# A nanobody against a helical face of a CheY-like response regulator

The nanobody in this series covered one helix and two neighbouring loops of a CheY-subfamily two-component response regulator from Cyanophyceae. On this surface, a phenylalanine, a valine and an isoleucine formed a hydrophobic patch bordered by acidic side chains. All structures and binding outcomes described here were computed, and none was measured in an assay.

Target sequence: MSHKQILIVDDDDTVRATVEFSLEVTTNWKILTACSGKEGLSLAQSKSPDLIILDVMMPVLDGIEVLQQLRTNISTQKIPVIFLTAKTLTQEQQKLKNLGVQGIISKPFDAINLEKQICLLLDW

Starting nanobody: QLQLVESGGGLVQAGGSLRLSCTASGSTSKMGWFRQGPGKEREFVAVISVAGGGTYYVDSVKGRFTISRDNAKNTLYLQMNSLKSEDTAVYYCAARDEGDAPEAYWGKGTRVTVSS

Modelled complex:
Amino acid sequence: MSHKQILIVDDDDTVRATVEFSLEVTTNWKILTACSGKEGLSLAQSKSPDLIILDVMMPVLDGIEVLQQLRTNISTQKIPVIFLTAKTLTQEQQKLKNLGVQGIISKPFDAINLEKQICLLLDW
Amino acid sequence: QLQLVESGGGLVQAGGSLRLSCTASGSTSKMGWFRQGPGKEREFVAVISVAGGGTYYVDSVKGRFTISRDNAKNTLYLQMNSLKSEDTAVYYCAARDEGDAPEAYWGKGTRVTVSS
Repeated sequence: MSHKQILIVDDDDTVRATVEFSLEVTTNWKILTACSGKEGLSLAQSKSPDLIILDVMMPVLDGIEVLQQLRTNISTQKIPVIFLTAKTLTQEQQKLKNLGVQGIISKPFDAINLEKQICLLLDW
Repeated sequence: QLQLVESGGGLVQAGGSLRLSCTASGSTSKMGWFRQGPGKEREFVAVISVAGGGTYYVDSVKGRFTISRDNAKNTLYLQMNSLKSEDTAVYYCAARDEGDAPEAYWGKGTRVTVSS
């Protein structure tokens, strides 16, 4: 398995810590974390991660706005994005998928199987 | 090679308490607990930062379980109070070392059975 670098963007400290630790103990991936959309954009630019796991609902700059900014910047526009969302309605999830993300992971999520879900969505 | 050894599991009545320990053979970064109940997949329970100040718990154990660590002894603890039958599981310690090519390590688990 190639070494991967994953950026997690979520303002919820528990979700961020859970995702980070679960990936750290199931993979050899390097995990970067951001607690806000602004920090997420800065790290995406400076670190060029292989994947961004992006919370949809965040204060100030939400996940949809972060995605839009990622896609307008040449240095980040091709980075795969997977949304984290509590939205369960098919129409709402389809609207998120139509934004050009590689997939959606629902909250609450299965922390121990998170790596397998990511690999399935990205064909890794 | 880092080794993790859990202890402290056993049979306890609902409402009771147990304290689990996990001793690492060397220094670790974050450490945490997972558990696997009968017929279930292994699930996250709690994690603690290197310095011990950052603790995070799955919702089902908040207020009942307390994770802590003693870095001088390379030991992780899980104090489990107000135990419920749903807490019956094999509890696994997990950690990642701090090297340039960090690896994940798991203990073999310690069994906790909560009887009604």

Residues are numbered sequentially along each chain, not by an antibody scheme. At the start, nanobody F34, F44, V47, A94 and W106 covered the patch formed by target F21, V25 and I112, while nanobody K30 and R96 met its polar edge. Each variant was compared with its parent, the best design up to that point.

1. The first variant combined Y56H and A94M. In the parent, Y56 lay against target D13, T14 and A17, and A94 against target F21 and V25. The pair was predicted to be very harmful. The nanobody shifted, leaving H56 on target F21 and M94 on V25 alone, and its K30 lost the salt bridge to target E20. A smaller ring at the edge, extra bulk in the centre, or both may have unseated it.

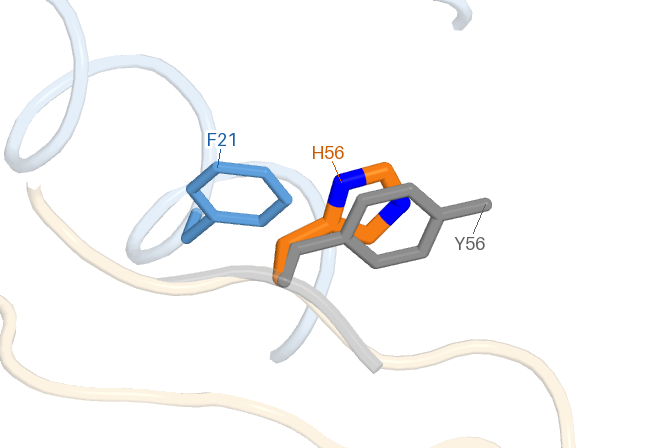
Y56H beside target F21, with the parent laid onto the new pose, the old side chain in gray, the new one in orange and target residues in blue. Each close-up shows one of several predicted models, with close polar atoms joined by dashes; the text goes by what most predictions agree on, which may be fewer bonds.

2. G32I and V47I altered two neighbours of target F21, which G32 grazed and V47 rested against. By the model, this variant was less likely to bind. I47 stayed on F21 and I32 reached target V25, but the pose moved and nanobody K30 lost target E20 and F21. There was probably too little room for the added bulk.

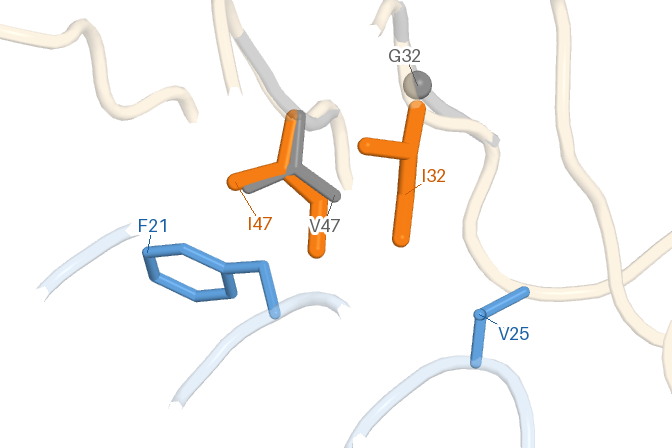
V47I and G32I with target F21 and V25, the parent laid onto the new pose.

3. V47L, Y56K and R96M came together. V47 had touched target F21, and Y56 target D13, T14 and A17. R96 had lain along target E24, hydrogen bonding to the backbone of E24 and W29. The variant was inferior by the score. It adopted a different pose, with L47 on target E24 and V25, K56 forming a salt bridge to E24 and hydrogen bonds to the E24 and T27 backbone, and M96 among target F21, S22, V25, A111 and I112. Relocating a positive charge may have encouraged the rearrangement.

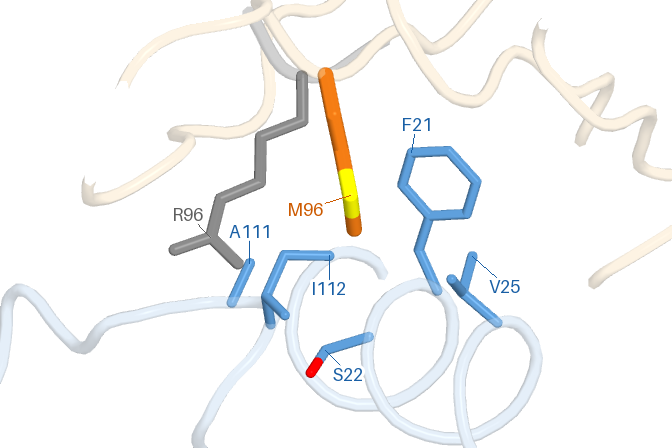
R96M with target F21, S22, V25, A111 and I112, the parent laid onto the new pose.

4. V47Y enlarged a residue touching target F21, while Y56F removed the hydroxyl from the ring on target D13, T14 and A17. These mutations were predicted to be harmful. Y47 reached A17 as well as F21, and F56 lost T14. Either crowding at 47 or the missing hydroxyl beside a polar surface could have been responsible.

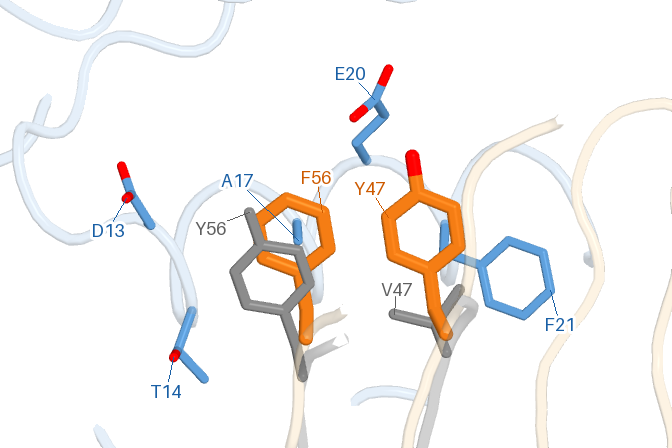
Y56F and V47Y with target D13, T14, A17, E20 and F21.

5. Y56F was next paired with R96Q, changing the tyrosine on target D13, T14 and A17 and the arginine bonded to the backbone of target E24 and W29. The model rated binding far less likely. F56 again lost T14, and Q96 touched E24 without either hydrogen bond. Glutamine may have been a poor trade because it gained no packing in return, although its effect was not isolated.

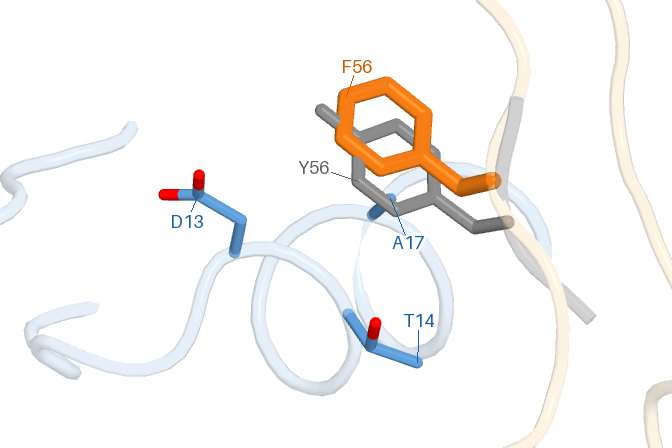
Y56F with target D13, T14 and A17.

6. V47I and A104L enlarged side chains that contacted target F21 and V25, respectively. By the score, the result was far inferior. The nanobody could not be placed reliably, so no contacts explained the outcome. Both positions may have been too confined for larger residues.

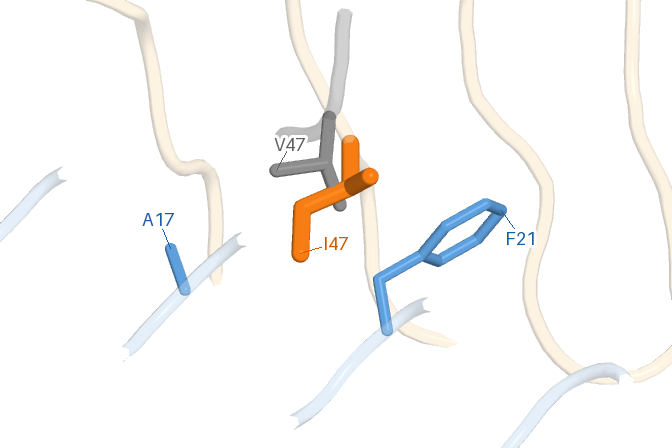
V47I with target A17 and F21.

7. This variant carried K30Q, G32N and Y56R. Nanobody K30 had formed salt bridges with target E20 and E24 and leaned on F21, which G32 only brushed. Y56 had covered target D13, T14 and A17. The combination was predicted to be very harmful, and it yielded no dependable pose. Losing the charge between two glutamates was one plausible cause among the three changes.

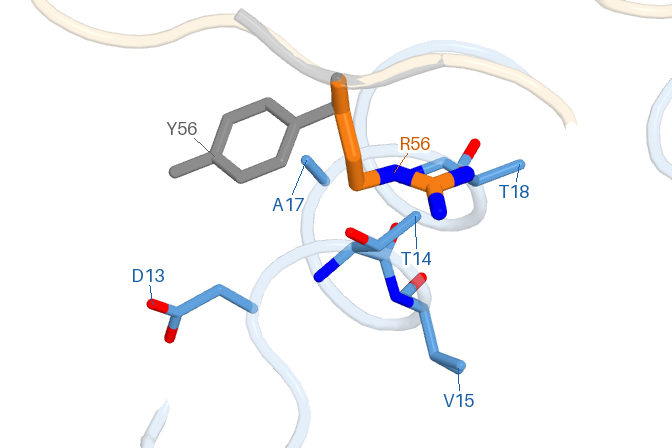
Y56R with target D13, T14, V15, A17 and T18, the variant laid onto the parent's pose.

8. G32D and Y56M replaced the glycine at the fringe of target F21 and the ring on target D13, T14 and A17. Binding became much less likely, by the model, and the pose was uncertain. An aspartate would be expected to fit poorly beside a hydrophobic patch on an acidic surface, and methionine lacks tyrosine's flat face.

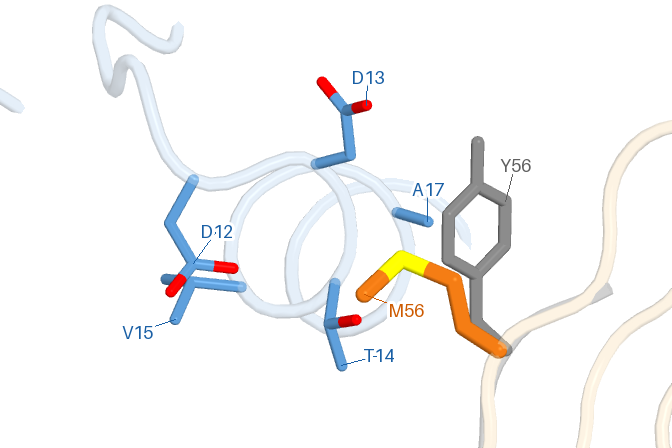
Y56M with target D12, D13, T14, V15 and A17, the variant laid onto the parent's pose.

9. G32A added a methyl group where glycine skimmed target F21, and Y56I put a branched chain in place of the ring on target D13, T14 and A17. The variant scored as far inferior. With no trustworthy pose, tight space at 32 could not be distinguished from a need for tyrosine at 56.

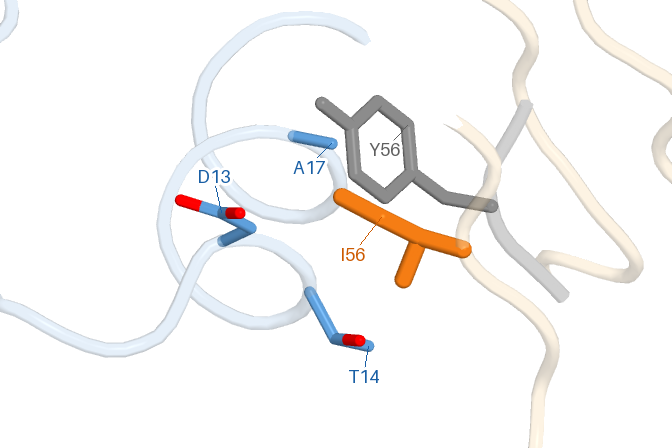
Y56I with target D13, T14 and A17.

10. K30A and Y56N shortened the lysine contacting target E20, F21 and E24 and the tyrosine contacting target D13, T14 and A17. The predicted harm was large. In a shifted pose, A30 only grazed A17 and F21, while N56 kept T14 alone. Losing both salt bridges and much of the ring's packing probably weakened two anchors at once.

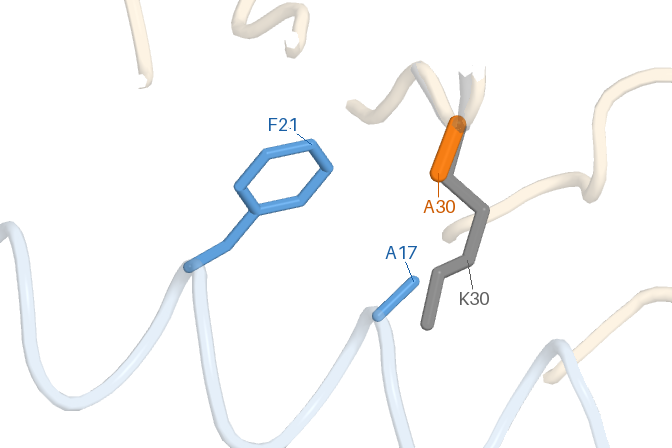
K30A with target A17 and F21, the parent laid onto the new pose.

11. V47G removed a side chain lying on target F21, and R96Y replaced the arginine bonded to the backbone of target E24 and W29. The model found this variant less likely to bind. G47 made no lasting contact, Y96 touched E24 without the hydrogen bonds, and nanobody A94 lost target V25. Apparently nothing made up for these losses.

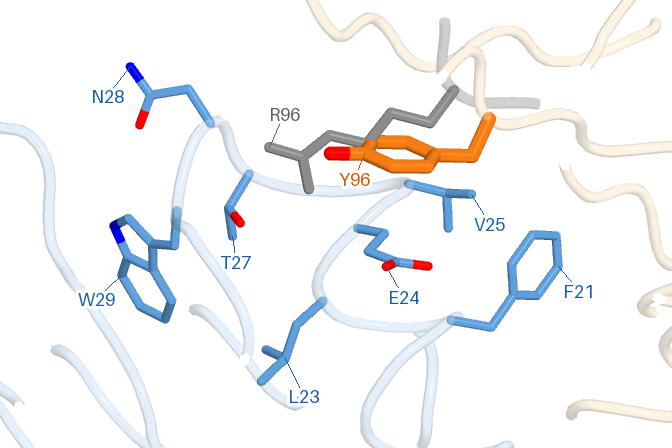
R96Y with target F21, L23, E24, V25, T27, N28 and W29.

12. G54D changed a residue with no consistent target contact, and A104G removed a methyl group that touched target V25. Together they were predicted to be helpful, and the variant became the parent. D54 still made no consistent contact, while G104 lightly brushed target E24, V25 and T27. The contacts did not explain the gain, though glycine may have let the backbone settle closer.

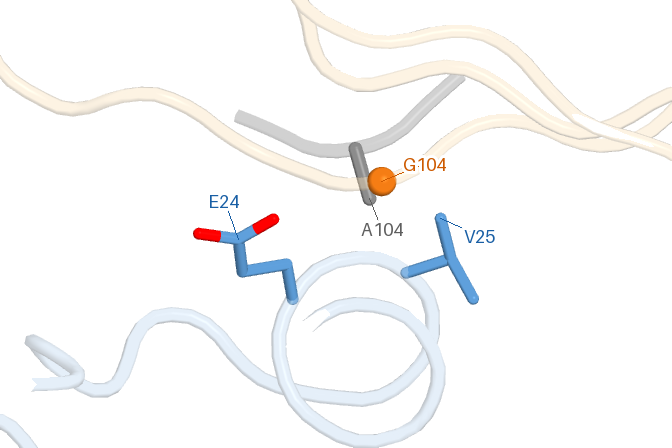
A104G with target E24 and V25.

13. V47Y and Y56T were made in the new parent, where V47 touched target F21 and Y56 touched target D13 and A17. The variant was inferior by the score. Y47 spanned A17 and F21, and T56 met target T14 and A17. As in variant 4, the larger residue at 47 apparently either fitted poorly or failed to offset the loss of Y56.

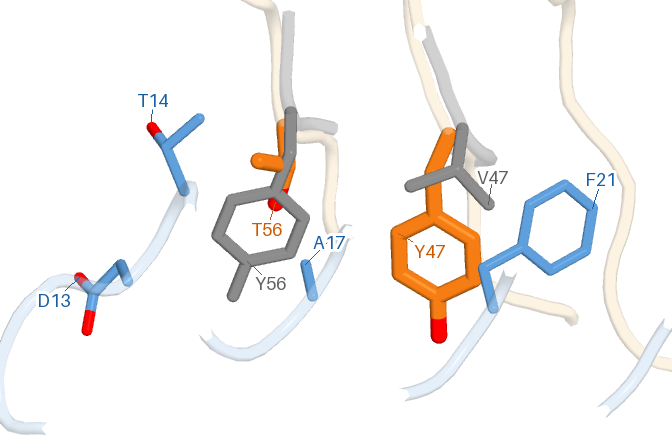
Y56T and V47Y with target D13, T14, A17 and F21.

14. S49I, R96V and E98S followed. Neither S49 nor E98 had a stable target contact, whereas R96 bonded to the backbone of target E24 and W29. By the model, this variant was more likely to bind, and all three mutations were carried forward. V96 gave up the hydrogen bonds but packed against target F21 as well as E24, and nanobody E41 gained a hydrogen bond to target N113. Hydrophobic packing may have compensated at 96, or the other mutations may have supplied the benefit.

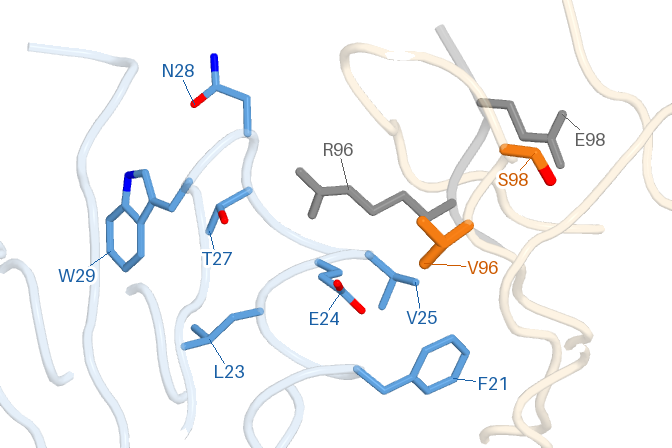
R96V and E98S with target F21, L23, E24, V25, T27, N28 and W29.

15. G32A and Y56F made small changes to the glycine just reaching target F21 and the tyrosine on target D13, T14 and A17. They were predicted to be very harmful. A32 pressed on F21 and F56 kept all three partners, but nanobody F34, F44 and E41 lost target V25, F21 and N113, respectively. The added methyl may have disturbed the surrounding packing, though the lost hydroxyl could also have mattered.

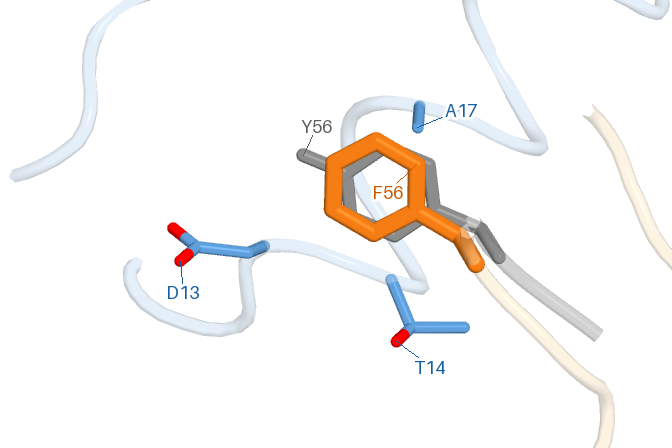
Y56F with target D13, T14 and A17.

16. I49Y altered a residue with no regular target contact, and V96R restored arginine where valine touched target F21 and E24. The variant was superior by the score and replaced the parent. Y49 lay on target A17 and E20 and hydrogen bonded to E20, while R96 bonded to the backbone of target E24, T27 and W29. Nanobody E41 lost its bond to target N113 but also moved away from the like charge of target D110. The new hydrogen bonds probably contributed, although neither mutation was tested alone.

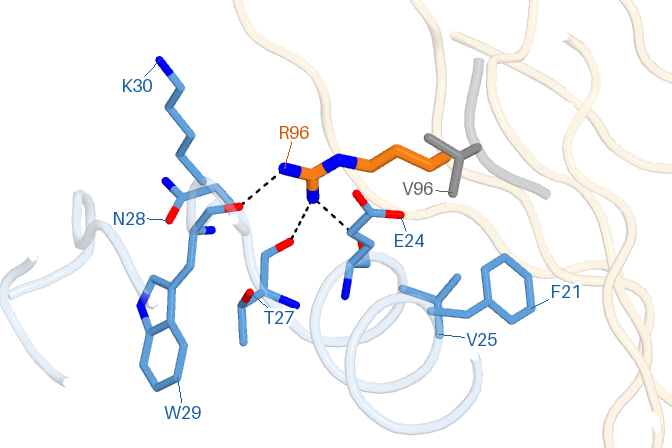
V96R with the target's F21, E24, V25, T27, N28, W29 and K30.

Variant 16 was the best design overall and, by the model, far more likely to bind than the start. It differed from the start by S49Y, G54D, E98S and A104G. Its confidently predicted interface included a hydrogen bond between the backbones of nanobody G104 and target E24.

Final nanobody: QLQLVESGGGLVQAGGSLRLSCTASGSTSKMGWFRQGPGKEREFVAVIYVAGGDTYYVDSVKGRFTISRDNAKNTLYLQMNSLKSEDTAVYYCAARDSGDAPEGYWGKGTRVTVSS

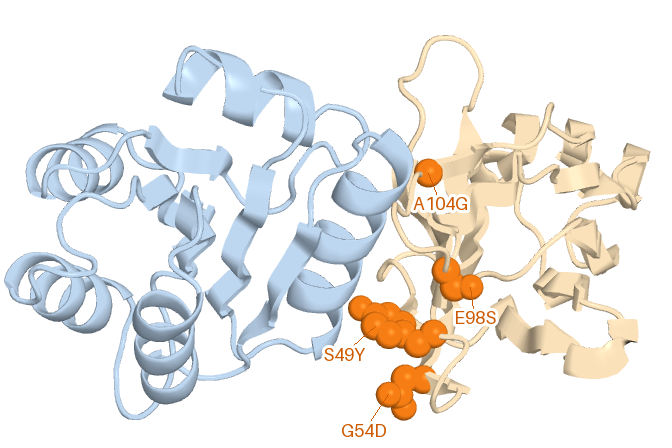
The final complex, with the target in pale blue, the nanobody in pale orange and the side chains that differ from the start as orange spheres.

Against this target, the predictions favored a close-fitting hydrophobic centre. Nanobody F34, F44, V47, A94 and W106 covered target F21 and V25, while nanobody R42 and W106 met target I112. Of these, only V47 and A94 were varied. The best design kept small residues around this centre: glycine at 32 and 104, alanine at 94 and valine at 47.

At the rim, the predictions favored lysine at nanobody position 30 to pair with target E20 and E24, and tyrosines at 49 and 56 to lie along the helix. Arginine at 96 supplied hydrogen bonds to the target backbone, although valine also served there in an improved variant.

The changes to avoid were adding a side chain at nanobody position 32, enlarging 94 or 104, and replacing the nanobody's K30, V47 or Y56. Every variant with such a change was predicted to be inferior to its parent, but each carried several mutations, so the evidence against any single one remained indirect.